The target was a pentatricopeptide repeat-containing protein from Rotaria magnacalcarata.

Target sequence: MSDINGLIDCLFFCLRKGKCGSIENAKNVFNLVVDRDTITYNAMINSFALNGMGTQAVELYREMPNNLRDHISQICVLNACSHAGLLHEARTIFNEISLKTESIITTMVDCLSRLFMFDEAQKLIEDYEKTNTPSIVMYS

Starting minibinder sequence: PVDAAGLLRESKAVIRRAKQLGPDEAARLIADFAVYFDPRFPVTDIVEDQWRRSGRAAHARRQ

Folding the sequences together gives this model.
């Protein structure tokens, strides 16, 4: 616990630099954190996503205690699946999400579009539009 | 995806256009669109904002 804030700051510094060596530094920082919380997991999952390591991102999401998973965890892992082309994993995780917010829909649509699943992506957008109002932009 | 409504609208337009094209042209269009969804920009910003709004970031800044 003693220096968790410093370690998390270091993790975000590594993510912003986008350097090749930063994934190993991010993993080292993650392993040093004793009481990993939601933010620590989300940052590491996103680090895997940025490095094209979608399988590792999904594995970490699954190892993450369920009570620590939040909306941002869901965005991070779906984004990782999107950029790695992990359609089956993306569908599985997407179906497990009970509250499908606009951000979750957008991330899944991106995944489907990258894989040329246009009819599925279009249906997802249409279904969301029928049952939800977009942000304040829709009303203005 | 800070402006999710705008991104959904753009995705809808890109998909509609891609469906009108042949496979090679659609692939090029999707590749160009995918550049806008660089994971470093939208998702990293979301995670960093989560950090900044947490009590841990506020505690660290007091030093």
């Amino acid at each position: 616990m003693s220096d968790i804030n410093g370690l998390i700051d270091c993790l975000f510094f590594c993510l912003r630099k986008g350097k090749c060596g930063s994934i190993e530094n991010a993993k080292n920082v993650f392993n040093l954190v004793v009481d990993r919380d939601t933010i620590t997991y989300n940052a590491m999952i996103n680090s895997f996503a940025l490095n094209g390591m979608g399988t590792q991102a999904v594995e970490l999401y699954r190892e993450m205690p369920n009570n620590l998973r939040d909306h941002i965890s869901q965005i991070c892992v779906l984004n990782a699946c999107s950029h790695a082309g992990l359609l089956h994993e993306a569908r599985t995780i997407f179906n497990e999400i009970s509250l499908k917010t606009e951000s979750i829909i957008t991330t899944m649509v991106d995944c489907l579009s990258r894989l040329f699943m246009f009819d599925e992506a279009q249906k997802l957008i249409e279904d969301y539009e029928k049952t939800n109002t977009p942000s304040i932009v829709m009303y203005s | 995806p800070v402006d999710a409504a705008g991104l959904l609208r753009e995705s809808k337009a890109v998909i509609r256009r891609a469906k009108q094209l042949g496979p090679d042209e659609a692939a090029r269009l999707i590749a160009d669109f995918a550049v806008y969804f660089d994971p470093r920009f939208p998702v990293t910003d979301i995670v960093e904002d989560q950090w900044r709004r947490s009590g841990r970031a506020a505690h660290a800044r007091r030093q």

All structures and binding outcomes described here were computed rather than measured.

## Step 1: Positions 15, 43 and 46

The mutations evaluated were I to Y at position 15, V to I at 43 and I to V at 46, and the resulting binder was predicted to be looser than the starting design, which remained the current lead. Binder I15 had rested on target F118, V43 on N46, I75, C76 and N79, and I46 on I72. The variant could not be placed reliably, leaving the cause unresolved.

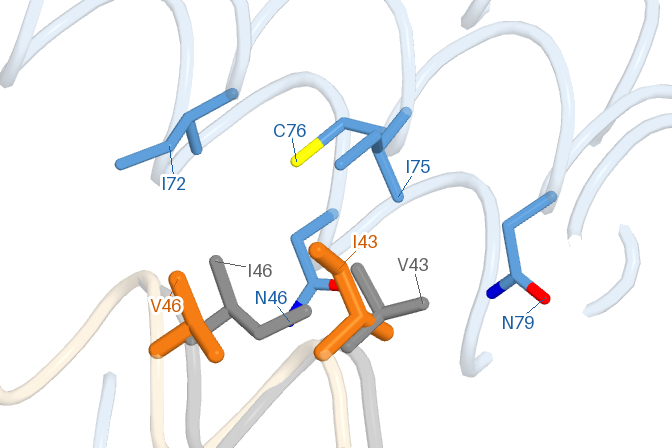
V to I at 43 and I to V at 46 near target I72, I75 and C76, with old side chains gray, new ones orange and target residues blue. Throughout, dashed lines are the polar contacts of just the one model drawn; the description keeps to bonds found in a majority of the models.

## Step 2: Positions 43, 47 and 52

In this model, V to S at position 43, V to H at 47 and R to Y at 52 appeared to leave the binder worse at binding. Both valines had sat in the interface, V47 against target F12, N42 and A43. No dependable complex emerged, but placing polar groups at two nonpolar contacts was a plausible cost.

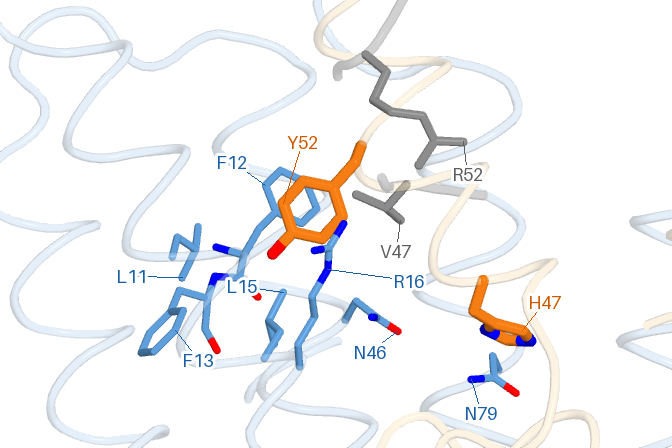
V to H at 47 and R to Y at 52, overlaid on the earlier pose near target F12 and R16.

## Step 3: Positions 9, 37 and 48

With R to E at position 9, F to H at 37 and E to V at 48 in place, the binder appeared to match the current lead in predicted affinity. Binder E9 lay near the similarly charged target E129, position 37 let go of target D110 and R114, and position 48 kept target F12 but lost its salt bridge to R16. These seemingly unfavorable changes did not explain the even result.

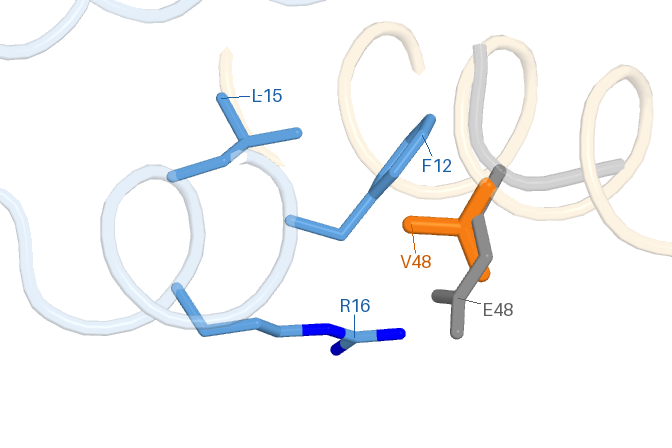
E to V at 48 beside target F12, L15 and R16.

## Step 4: Position 27

One mutation was made, A to R at position 27, and the computed outcome was no change in binding. Both side chains lay against target F116, suggesting that the extra length and charge were accommodated without adding anything useful.

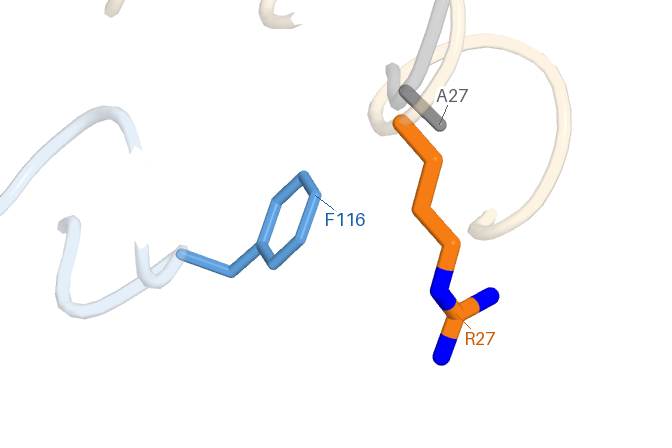
A to R at 27 beside target F116.

## Step 5: Positions 18, 19 and 50

With the current lead as the baseline, A to E at position 18, K to Y at 19 and Q to R at 50 lowered predicted affinity. Binder A18 and K19 had touched target F118, with K19 also bonding to D119 and Q122. Binder Q50 had hydrogen-bonded to target N42 and D70. Disrupting these polar pairings may have mattered, though no trustworthy structure was obtained.

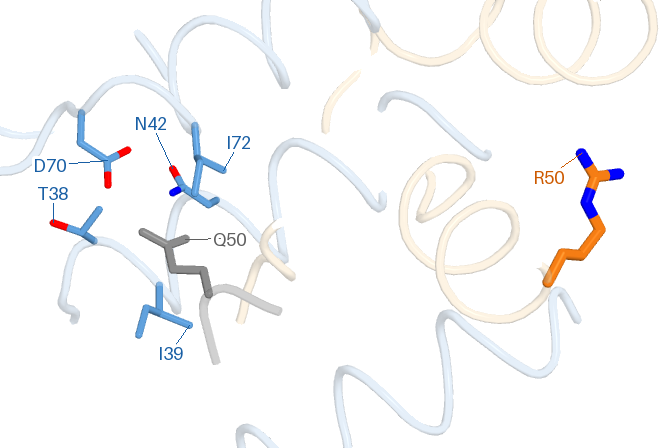
Q to R at 50, overlaid on the earlier pose near target N42, D70 and I72.

## Step 6: Position 27

With A to S at position 27, the binder was expected to rank alongside the current lead. Serine met target F116 as alanine and arginine had, so this contact seemed undemanding. The starting design remained the lead.

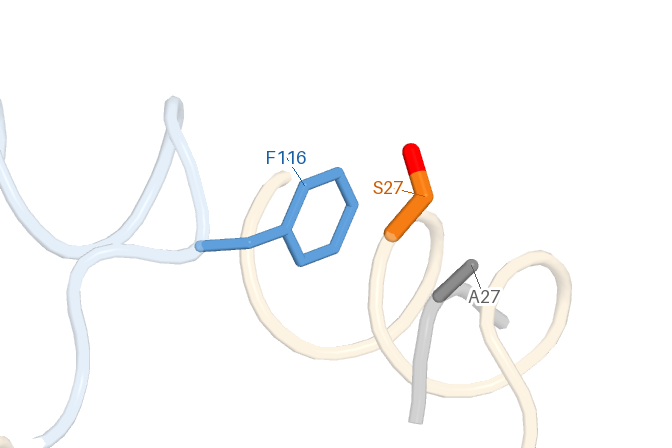
A to S at 27 beside target F116.

## Step 7: Position 34

Under evaluation was A to Y at position 34, which gave a far tighter predicted binder and became the current lead. Alanine had made a backbone hydrogen bond to target R114, whereas tyrosine lay across D110, S113 and R114. Elsewhere, binder L8 reached target V109, and binder D38 formed a salt bridge with target R114 despite approaching the acidic D110. The gain may have come from this wider settling of the interface rather than from the ring itself.

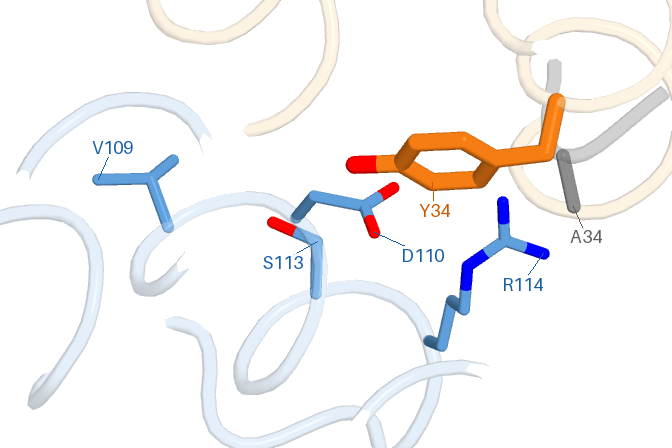
A to Y at 34 among target D110, S113 and R114.

## Step 8: Positions 39, 51 and 56

As modelled, P to K at position 39, W to Y at 51 and R to Q at 56 left the binder better at binding, and all three were carried forward. Y51 kept tryptophan's contacts with target I8, D9 and I39, including a hydrogen bond to D9, and added one to the backbone of N5. Position 39 had no lasting contact before or after, Q56 gave up arginine's bonds to target N5 and D37, and binder Y34 slipped off target D110 and S113. No single mutation could be credited.

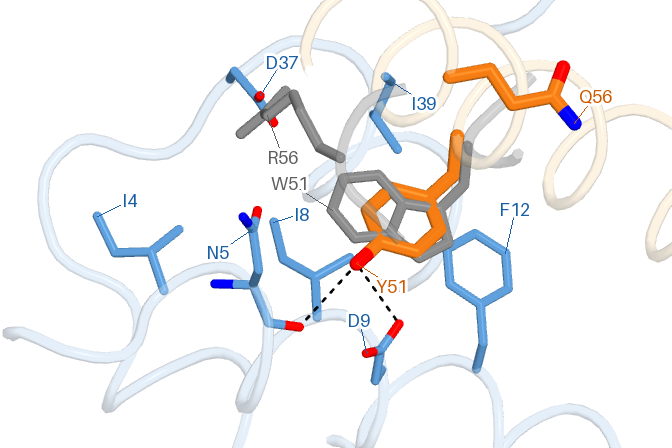
W to Y at 51 and R to Q at 56 near target N5, D9 and D37.

## Step 9: Position 11

With S to R at position 11 in place, the binder was predicted to underperform the current lead by a wide margin. Serine had only grazed target V109; arginine pressed against T106 and V109 and formed a salt bridge with D110. Although some neighboring contacts were gained, binder A4 and F37 lost target T106, and binder L8 lost V109. The long side chain probably crowded its neighbors, at a cost the salt bridge could not repay.

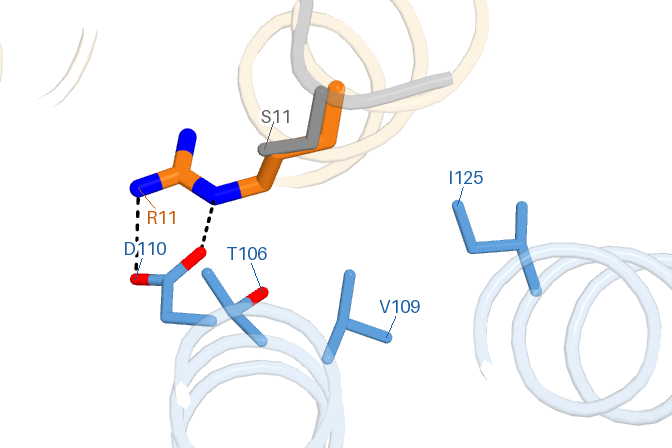
S to R at 11 among target T106, V109 and D110.

## Step 10: Positions 27, 37 and 47

The binder received A to S at position 27, F to P at 37 and V to F at 47, and predicted binding declined steeply. Proline, which tends to disrupt helices, lost phenylalanine's contacts with target T106 and D110, and the adjacent binder D38 lost its salt bridge to target R114. F47 reached further, to target L15 and I72. Since S27 had been neutral earlier, suspicion fell on the other two mutations.

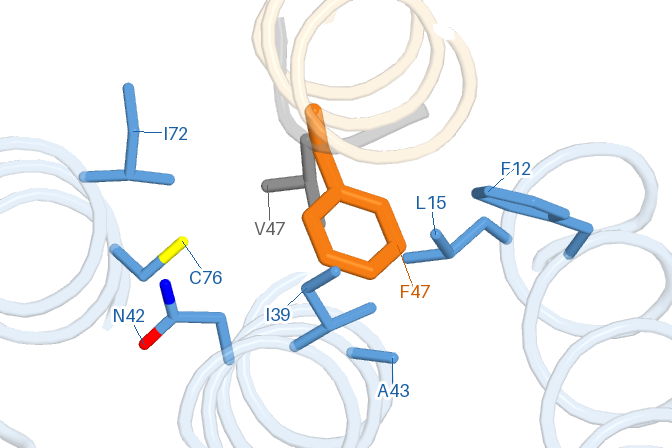
V to F at 47 among target F12, L15, A43 and I72.

## Step 11: Position 52

Relative to the current lead, R to E at position 52 kept computed affinity at baseline. Arginine had merely brushed target D9, and glutamate found no regular partner, so the reversed charge probably lay too far out to matter.

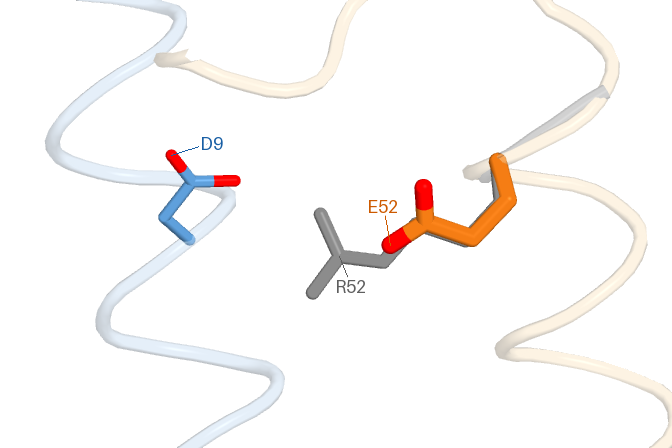
R to E at 52 near target D9.

## Step 12: Position 18

With A to M at position 18, the binder ranked below the current lead in predicted binding. Both residues touched target F118. Binder L7 and I30 gained contacts, while binder A5 lost its backbone hydrogen bond to target E102. The bulkier methionine may have nudged the first helix, but the contacts gave no clear explanation.

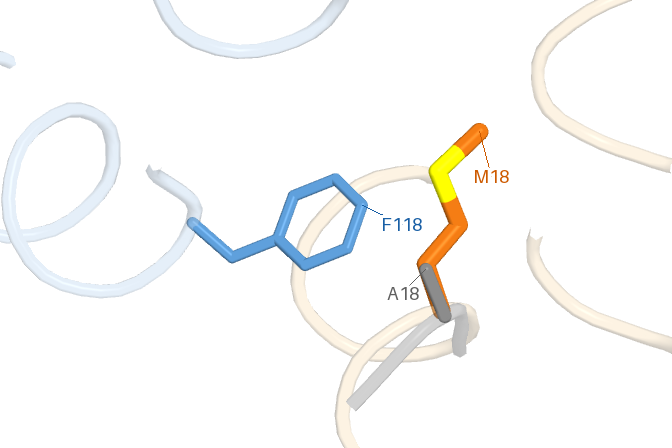
A to M at 18 beside target F118.

## Step 13: Positions 37, 47 and 51

This step evaluated F to Y at position 37, V to A at 47 and Y to N at 51, and the modelled binder was far looser than the current lead. F37 had lain on target T106 and D110, V47 on F12, N42 and A43, and Y51 on I8, D9 and I39. The variant's placement was uncertain, but shrinking two side chains plausibly stripped nonpolar surface from the third helix.

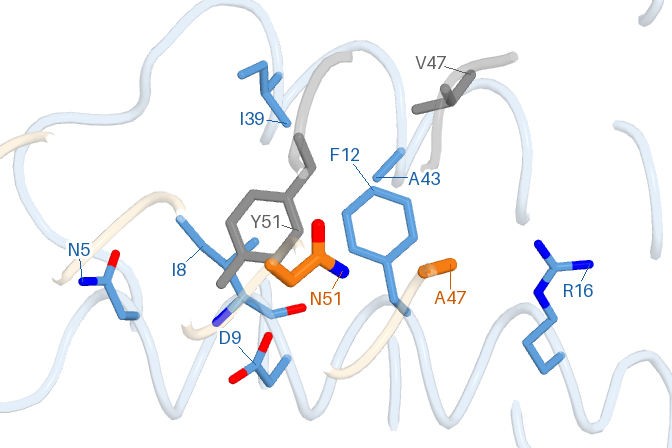
Y to N at 51 and V to A at 47, overlaid on the earlier pose near target I8, F12 and I39.

## Step 14: Position 45

In the model, D to Q at position 45 left the binder no better or worse at binding. The aspartate's salt bridge to target R16 disappeared and seemed dispensable, perhaps because binder E48 could pair with the same arginine.

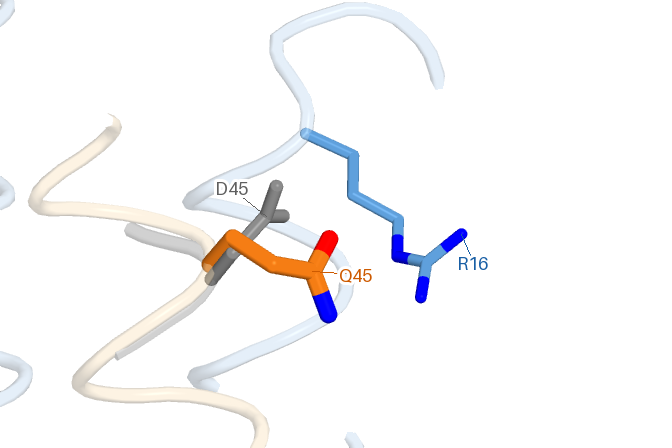
D to Q at 45 near target R16.

## Step 15: Positions 4, 15 and 16

Carrying A to V at position 4, I to Y at 15 and R to T at 16, the binder fell far short of the current lead in predicted affinity. V4 touched target T106, V109 and I125 but lacked alanine's backbone hydrogen bond to T106. Y15 spread from target F118 onto F116, position 16 stayed unengaged, and binder K12 lost its packing against target E129. Added bulk may have displaced the first helix. Y15 had now featured in two predicted declines, though never alone.

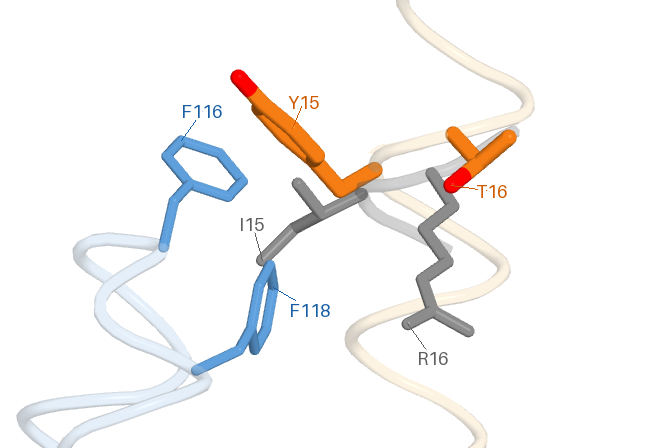
I to Y at 15 and R to T at 16 near target F116 and F118, with the old binder overlaid on the new pose.

## Step 16: Position 51

A single mutation was introduced, Y to F at position 51, and predicted binding was essentially unchanged. Phenylalanine gave up the hydrogen bonds to target N5 and D9 while nestling against I8, D9, F12 and I39. The aromatic ring therefore seemed to matter more than its hydroxyl.

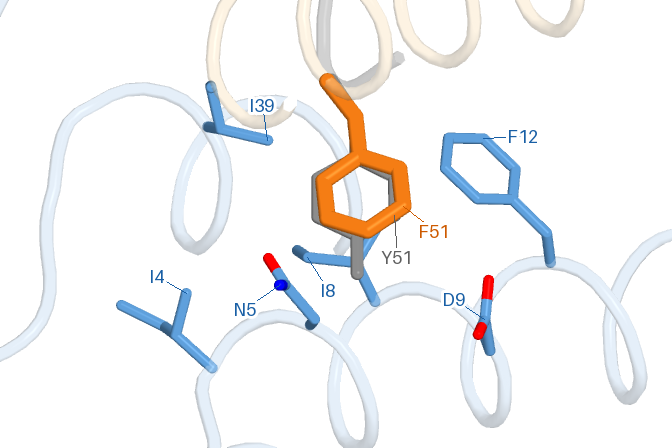
Y to F at 51 among target I8, D9, F12 and I39.

## Step 17: Position 5

Against the current lead, A to K at position 5 held predicted affinity level. The hydrogen bond to target E102 survived, as a backbone interaction can, and lysine leaned on that glutamate without evident benefit.

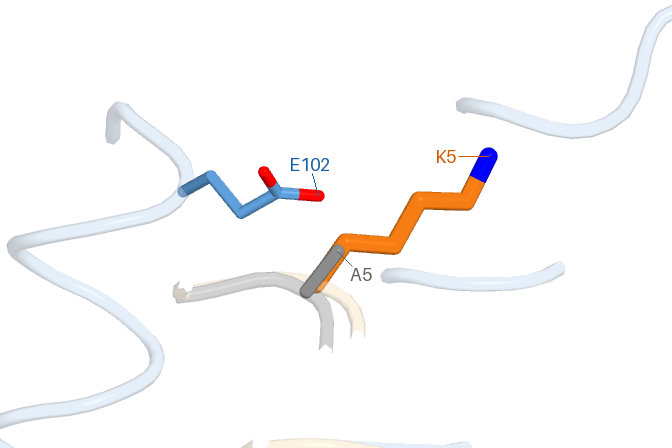
A to K at 5 beside target E102.

## Step 18: Position 34

With Y to A at position 34, the binder was predicted to rank above the current lead, and replaced it. Alanine kept the contact with target R114, by then tyrosine's only partner. Binder I15 and K19 settled onto target Q122 and I30 onto S113, while L8 and K12 lost packing against target T106 and E129, respectively.

This reversed step 7, but with K39, Y51 and Q56 now present. The preferred residue apparently depended on the rest of the binder, in a way the contacts did not fully explain.

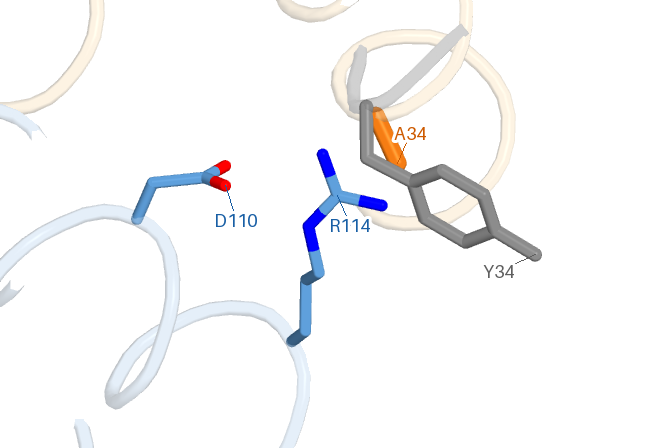
Y to A at 34 near target D110 and R114.

## Step 19: Position 16

The mutation evaluated was R to K at position 16, and the binder was computed to be as tight as the current lead, which was retained. Both residues were positive and only skimmed target Q122, consistent with a peripheral role.

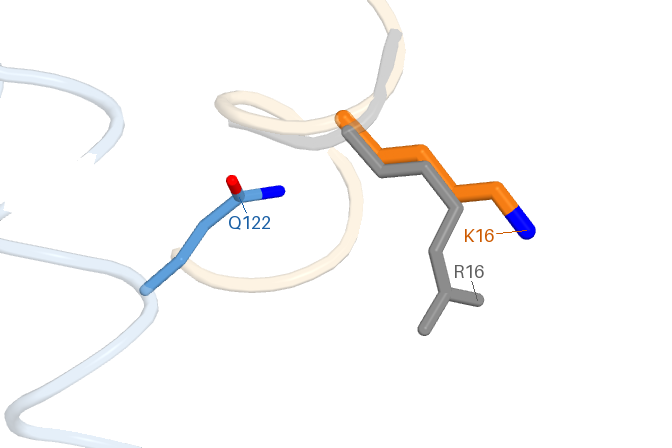
R to K at 16 near target Q122.

## What the predictions favored

The best design came from step 18 and was predicted to bind far better than the start. It differed only by P to K at position 39, W to Y at 51 and R to Q at 56.

Final sequence: PVDAAGLLRESKAVIRRAKQLGPDEAARLIADFAVYFDKRFPVTDIVEDQYRRSGQAAHARRQ

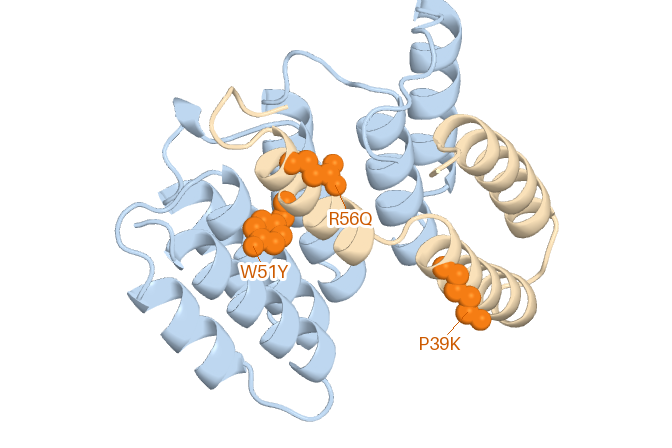
The final complex, with the target pale blue, the binder pale orange and side chains that differ from the start as orange spheres.

The predictions favored nonpolar contacts from all three binder helices. L8 lay against target I105, V109, I125 and Y128; binder I15, A18 and I30 covered the patch around target F116 and F118; and binder F37 rested on target T106 and D110. The third helix offered aliphatic side chains at 43, 46 and 47 and an aromatic ring, tyrosine or phenylalanine, at 51. Polar pairings accompanied these: binder K12 with target E129, K19 with D119, D38 with R114, E48 with R16, and Q50 with N42 and D70, although none was tested alone.

Small residues were preferred at binder positions 11 and 18 and, in the final setting, at 34, while 5, 16, 27, 45 and 52 tolerated the single mutations tried. The clearest things to avoid were arginine at 11 and, less severely, methionine at 18. Combined mutations also cautioned against bulk at 4 and 15, proline at 37, replacing the valines at 43 and 47, and removing the ring at 51.